Mutating a minibinder against the ferric uptake regulation protein

The target is the ferric uptake regulation protein from a Verrucomicrobiota bacterium.

Target sequence: MLPELERFIGKRPVRRAVVEAALAATGVFSAEELHALTRRRQPTIGRATIYRTLRLLCDQKIFREILLNNGARVFQRADESKTVLWICEDCSTIHPFPTDEISVTLRKLGEKIGIRAAEVAGEIRFRCERMRLHGACRFAGESEMPA

Starting 80-residue binder: GLEEIIEEFERLADALARSPAPNVGEMFDALVRLFQSALYHFVSRSTRPDDELDRVFRDFDRIKQRRRRRVVRRARRRRR

A model of the two together, with the target as the first chain:
């Protein structure tokens, strides 16, 4: 557990349960998924507690929230190198692949038009030809894209 | 407020359940996502006690589950 997470949790067993579930949720997750995971250890936990804890985690910049184009709200660990989500249109898996090259390119374009980008975030949708040909997505079961 | 959000969700879910549109299942799922996002916004910022807020979620879930079954039944009949 990261030191900043331990300070956030303090002596609050409910916060600890929520944070532990969030770390066990690989990649991105919804509040509903986090609620289900947390209930494994805290069966009576309500969604209000999940929502408030998520907001506090995001306010502290330990996690970040992302509103996807399809209206889903998802959360992930704050990681400046993985702020663009890659969404497979065939299997719907979400991959927070490294964004360093994308960020550099967009900042250079911004400079050409006289702006400085404060943050680069978004989603890129792609298709897995393997799903079309073989009925299985190339990236299914992976938490990040292979190097 | 939160009560108005639940009432509006029920009204729109009922309207979708009666809709002849061929993609009503997808529209219902989008409606659920929209209202889940609205609930996140308001609940996470509310000063109301957790037990009051959790009653709102129970109402939302009850409406969602009951109306989802109706939408699925109508979609199956159209595919036949």
């Amino acid at each position: 557990m990261l030191p900043e997470l331990e300070r956030f949790i303090g002596k609050r067993p409910v916060r600890r349960a929520v944070v532990e579930a969030a770390l066990a949720a690989t990649g991105v997750f919804s509040a509903e998924e986090l609620h289900a995971l947390t209930r494994r250890r805290q069966p009576t936990i309500g969604r209000a507690t999940i929502y408030r804890t998520l907001r506090l985690l995001c306010d502290q910049k330990i996690f970040r929230e992302i509103l996807l184009n399809n209206g889903a709200r998802v959360f992930q660990r704050a990681d400046e190198s993985k702020t663009v989500l890659w969404i497979c249109e065939d299997c719907s898996t979400i991959h927070p692949f490294p964004t360093d090259e994308i960020s550099v390119t967009l900042r250079k374009l911004g400079e050409k038009i006289g702006i400085r980008a404060a943050e680069v975030a978004g989603e890129i949708r792609f298709r897995c030809e393997r799903m079309r040909l073989h009925g299985a997505c190339r990236f299914a079961g992976e938490s990040e894209m292979p190097a | 407020g939160l009560e108005e959000i639940i009432e509006e969700f029920e009204r729109l879910a009922d309207a979708l359940a009666r809709s002849p549109a061929p993609n009503v299942g997808e529209m219902f799922d989008a409606l659920v996502r929209l209202f889940q996002s609205a609930l996140y916004h308001f609940v996470s910022r509310s000063t109301r006690p957790d037990d009051e807020l959790d009653r709102v979620f129970r109402d939302f879930d009850r409406i969602k589950q009951r109306r989802r079954r109706r939408v699925v039944r109508r979609a199956r009949r159209r595919r036949r």

All structures and outcomes here are computed predictions, untested by experiment.

Problem: Does the binder mutation S46->T make association with the target less stable?

Solution: No, predicted stability is about the same. This loop residue hydrogen-bonds to target R52 through its backbone, which threonine does equally well. The starting design remains the current lead.

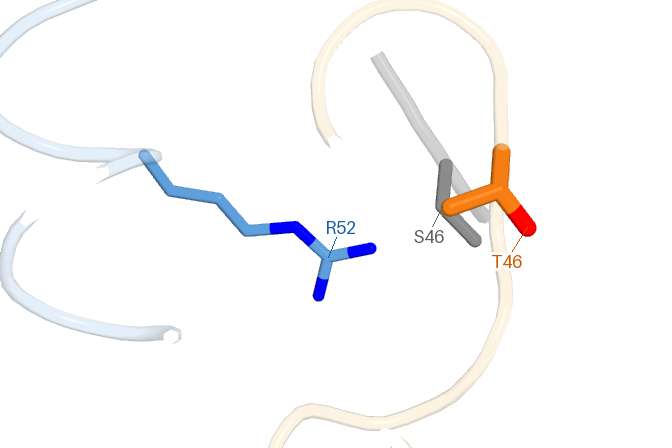
Binder S46->T beside target R52, with the old side chain gray, the new one orange and the target blue. Throughout, dashed lines are the polar contacts of just the one model drawn; the discussion ignores those that don't recur across predictions.

Problem: Is the R45->E variant worth pursuing for binding?

Solution: Not for binding, which is predicted to be unchanged, so the lead stays. Binder R45, in helix 2, rests against the similarly charged target R55. Glutamate removes that repulsion but makes no lasting contact, so gain and loss may cancel.

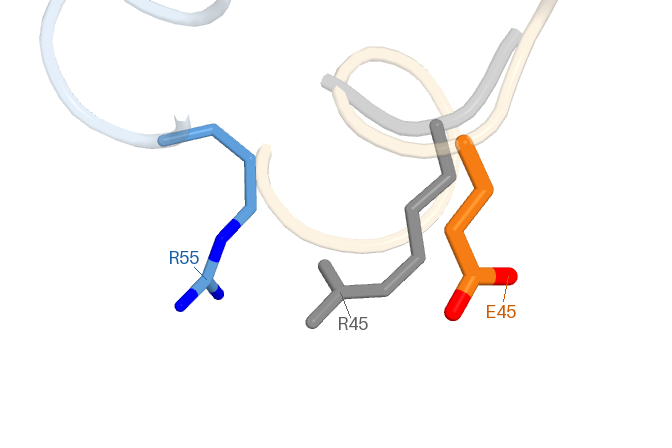
Binder R45->E with target R55.

Problem: Is D29->K predicted to leave less affinity than the current lead has?

Solution: No, the modelled affinity rises, and this variant becomes the lead. Neither side chain at this helix 2 position steadily touches the target, so the contacts do not explain the gain.

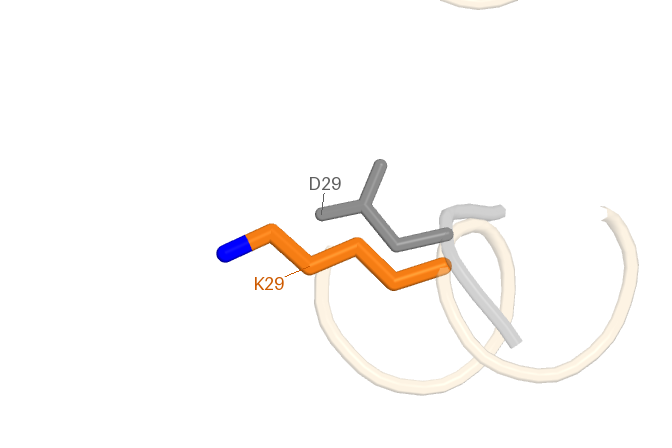
Binder D29->K, with no target residue near enough to draw.

Problem: What is the binding outcome of R33->F, Q36->E, L53->Q and D54->T together?

Solution: Predicted binding is severely impaired, with no reliable placement on the target, and the set is dropped. In the lead, binder R33 hydrogen-bonds to the backbone of target N70, while Q36 only grazes the target. In helix 3, binder L53 rests on target A48, and D54 hydrogen-bonds to the backbone of target R47 and A48. Losing those bonds could matter, but no mutation can be singled out.

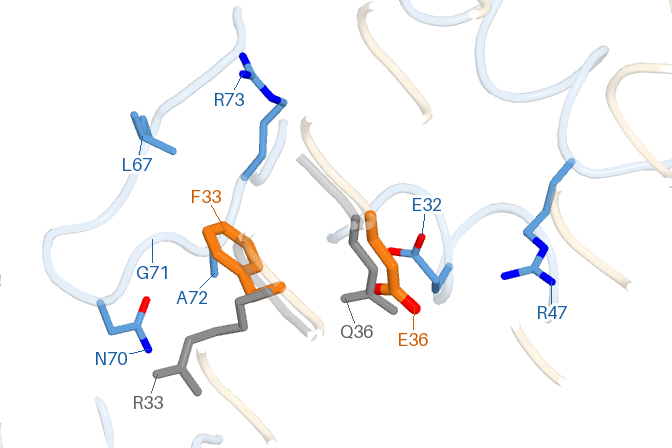
Binder R33->F and Q36->E laid onto the earlier pose, near target E32, R47 and N70 to R73.

Problem: Is R33->N expected to increase affinity?

Solution: No; no change is expected, and the lead stands. Asparagine keeps the hydrogen bond to target N70's backbone and lies against target G71 and A72. Arginine's length and charge therefore seem dispensable here.

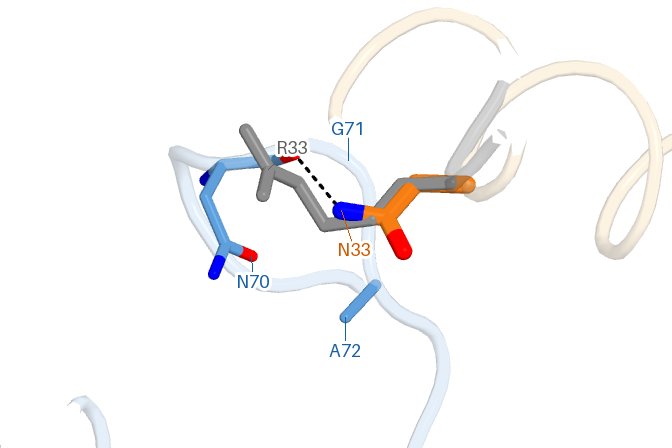
Binder R33->N with target N70, G71 and A72.

Problem: Might the D50->E variant be expected to bind more poorly?

Solution: Yes, far poorer binding is expected, and the model finds no dependable pose. Binder D50, in helix 3, sits against target A48, hydrogen-bonds to T49 and forms a salt bridge with R52. Glutamate keeps the charge but is one carbon longer, which suggests that the site needs an acid of precise reach. Aspartate stays.

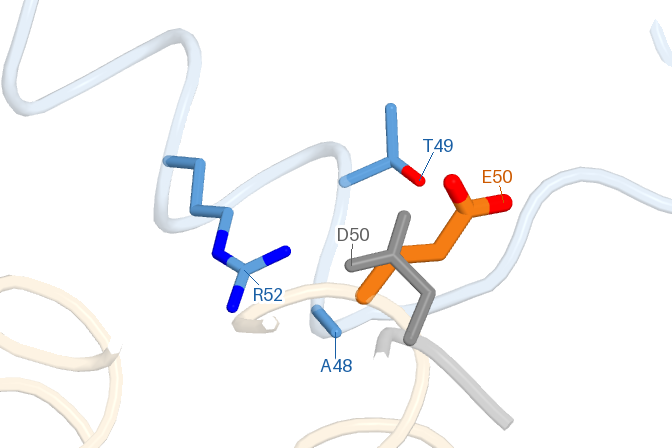
Binder D50->E laid onto the earlier pose, with target A48, T49 and R52.

Problem: Do V43->I, S46->N, F57->Y and D61->E make the association less stable?

Solution: Yes, it is predicted to be much less stable, so none is kept. Binder I43 still meets target A48 and Y51, and N46 retains the backbone bond to target R52. However, the pose shifts: binder Y57 touches target R47 but loses phenylalanine's contacts with A48 and Y51, and binder E61 lacks aspartate's salt bridge to target R47. These helix 3 losses are plausible causes, though neither is isolated.

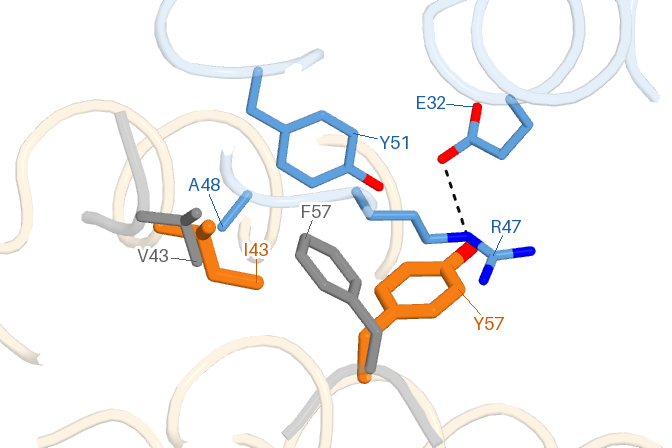
Binder F57->Y and V43->I with target E32, R47, A48 and Y51.

Problem: Is the Y40->S variant worth pursuing for binding?

Solution: No, it is predicted to bind far worse, without a credible pose. Binder Y40, in helix 2, lies against target Y51, R73 and F75 and hydrogen-bonds to E65. Serine has a hydroxyl too, but probably can neither fill the ring's space nor reach its partner.

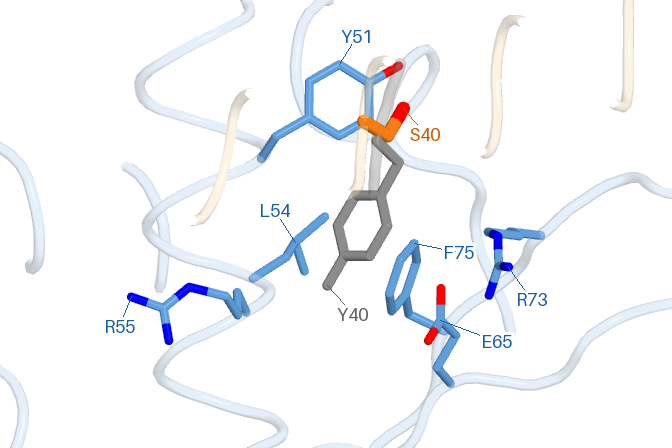
Binder Y40->S with target Y51, E65, R73 and F75.

Problem: Is the variant with R33->Q and Y40->L predicted to retain less affinity than the current lead?

Solution: Yes, much less in the model, which cannot place it reliably, and the pair is discarded. Glutamine could in principle hydrogen-bond to target N70, but leucine lacks tyrosine's ring and hydroxyl. The previous step makes binder position 40 the likelier cause, without proving it.

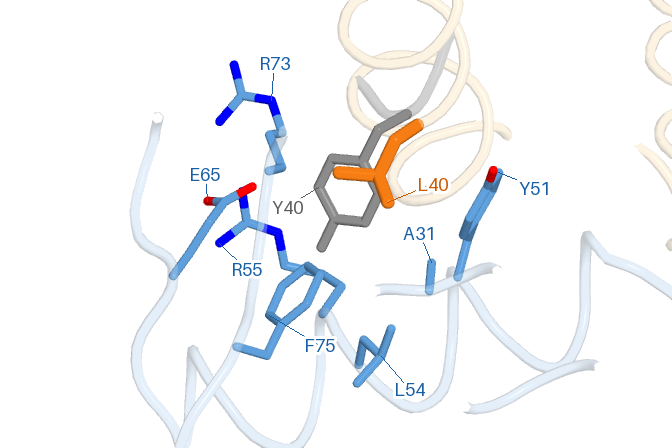
Binder Y40->L with target Y51, E65, R73 and F75.

Problem: What is the binding outcome of N23->D, H41->D, F42->I and R67->Y?

Solution: Predicted binding improves, and all four enter the lead. Binder H41, in helix 2, had no lasting contact, whereas D41 forms a salt bridge with target R73. The other three positions make no steady target contact before or after. The new charge pair is an appealing explanation, but this step does not isolate it.

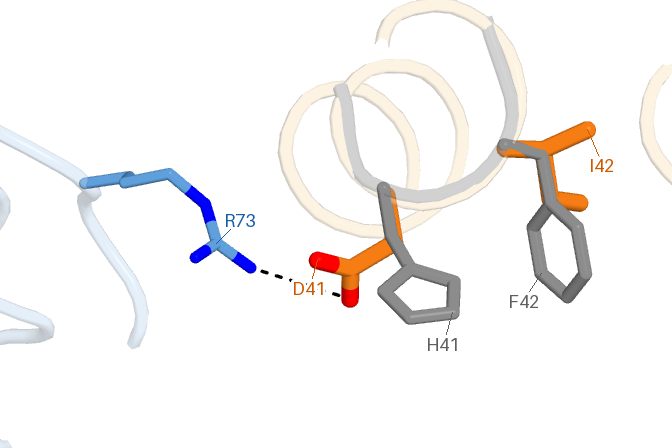
Binder H41->D and F42->I with target R73.

Problem: Are R33->Q, S37->T, D41->W and L53->M expected to increase affinity?

Solution: No; a large decrease is expected, and the lead is unchanged. Binder Q33 loses the bond to target N70, T37 trades serine's hydrogen bond with target R73 for one to G71's backbone, and W41 gives up the salt bridge to target R73. Binder M53 still rests on target A48. The combined loss of polar links may explain the drop.

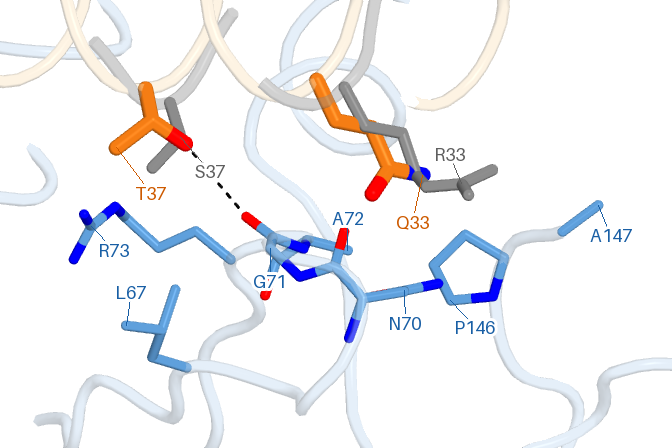
Binder R33->Q and S37->T with target L67 and N70 to R73.

Problem: Might the variant with Y40->L and R45->K be expected to bind more poorly?

Solution: Yes, much poorer binding is expected, so both are left behind. Binder L40 touches target Y51 and R73 but loses F75 and the hydrogen bond to E65. Binder K45 no longer contacts target R55. Since glutamate lost that same contact harmlessly, the missing tyrosine is the likelier cause.

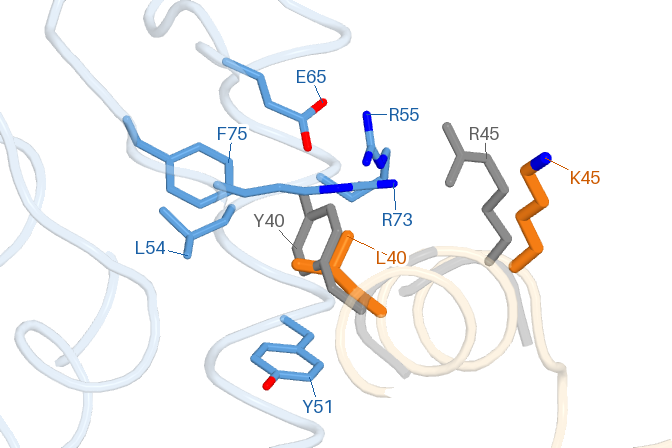
Binder Y40->L and R45->K with target Y51, R55, E65, R73 and F75.

Problem: Do R33->P, S37->R, L39->W and R45->Q make the association less stable?

Solution: Yes, predicted stability falls sharply, no trustworthy pose emerges, and the lead stays. Proline may distort helix 2 where binder R33 bonded to target N70, and arginine replaces serine's bond to target R73 with a like charge. Binder L39 only brushed target Y51, and R45 rested on target R55. Their separate effects are unknown.

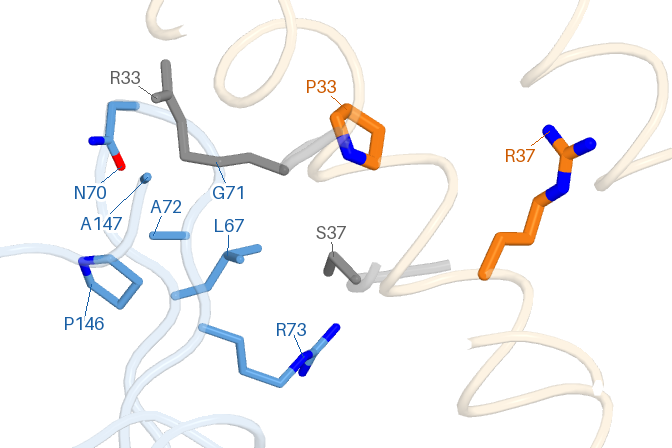
Binder R33->P and S37->R laid onto the earlier pose, with target L67 and N70 to R73.

Problem: Is the variant with S37->R, L39->I, R48->S and F57->T worth pursuing for binding?

Solution: No, it is predicted to bind worse. Binder R37 gains contact with target L67 and G71 and keeps a backbone hydrogen bond with R73, but brings positive charge close to that arginine. Binder T57 merely grazes target R47, where phenylalanine covered R47, A48 and Y51. Binder I39 still brushes target Y51, and S48 keeps the loop's backbone bond to target R52. Repulsion and lost packing may both contribute.

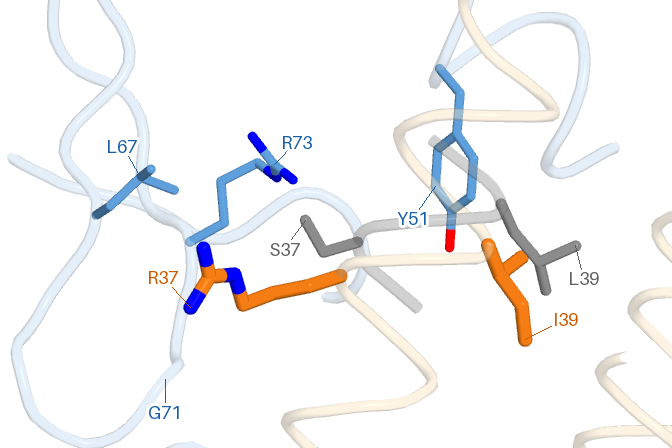
Binder S37->R and L39->I with target Y51, L67, G71 and R73.

Problem: Is S44->T predicted to leave less affinity than the current lead has?

Solution: No, modelled affinity is about the same, and serine stays. Both side chains sit in helix 2 against target Y51 and R55, so the extra methyl group apparently fits but adds little.

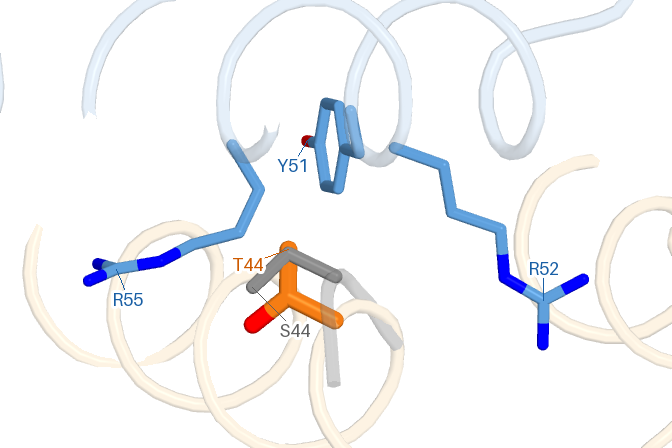
Binder S44->T with target Y51, R52 and R55.

Problem: What is the binding outcome of S37->N with F57->I?

Solution: Predicted binding improves, and the pair joins the lead. Binder N37 keeps serine's hydrogen bond to target R73 and adds one to G71's backbone, as suits an amide that can both donate and accept. Binder I57 loses target A48 but holds R47 and Y51, suggesting that an aromatic ring is unnecessary. Neither mutation can be credited alone.

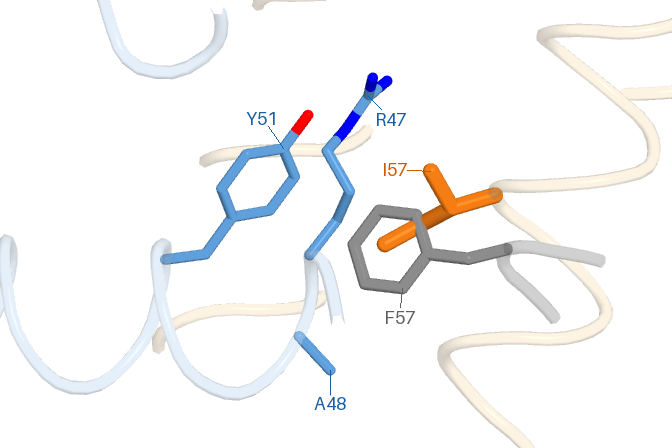
Binder F57->I with target R47, A48 and Y51.

Problem: Are A30->R and Y40->S expected to increase affinity?

Solution: No; a large decrease is expected, with no convincing pose, and both are discarded. Binder A30 has no steady target contact. Binder Y40 still lies against target Y51, R73 and F75, now hydrogen-bonding to R55's backbone. Serine alone was very costly here earlier, so it probably accounts for this loss too.

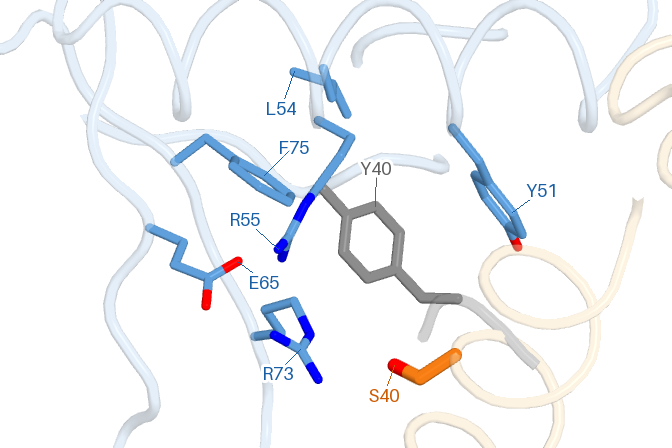
Binder Y40->S laid onto the earlier pose, with target Y51, R55, R73 and F75.

The best design overall carries N23->D, D29->K, S37->N, H41->D, F42->I, F57->I and R67->Y. It is predicted to bind far better than the start, with a confidently modelled interface.

Final sequence: GLEEIIEEFERLADALARSPAPDVGEMFKALVRLFQNALYDIVSRSTRPDDELDRVIRDFDRIKQRYRRRVVRRARRRRR

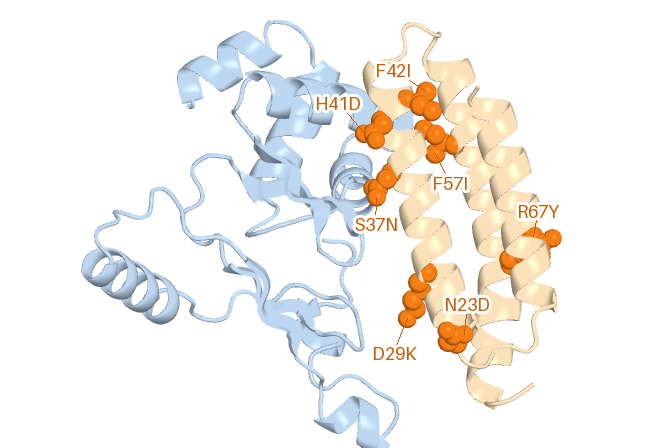
The final complex, with the target pale blue, the binder pale orange and the changed side chains as orange spheres.

The predictions favor a binder anchored by tyrosine at 40, against target Y51, R73 and F75, and aspartate at 50, against target T49 and R52. In helix 2, they favor a hydrogen-bond donor at 33 for target N70's backbone, with arginine or asparagine serving, and asparagine at 37 and aspartate at 41 facing target R73. In helix 3, they favor a hydrophobic side chain at 57 that reaches target R47 and Y51, while retaining D54 and D61 beside target R47. These preferences at 37, 41, 54, 57 and 61 rest on combined mutations and are less certain.

Binder positions 44, 45 and 46 tolerate the single substitutions tried, and lysine at 29 helps for reasons the contacts do not show. The predictions argue most clearly against shrinking binder Y40 or lengthening D50, and more tentatively against proline in helix 2, positive charge beside target R73, or a small polar side chain at binder position 57.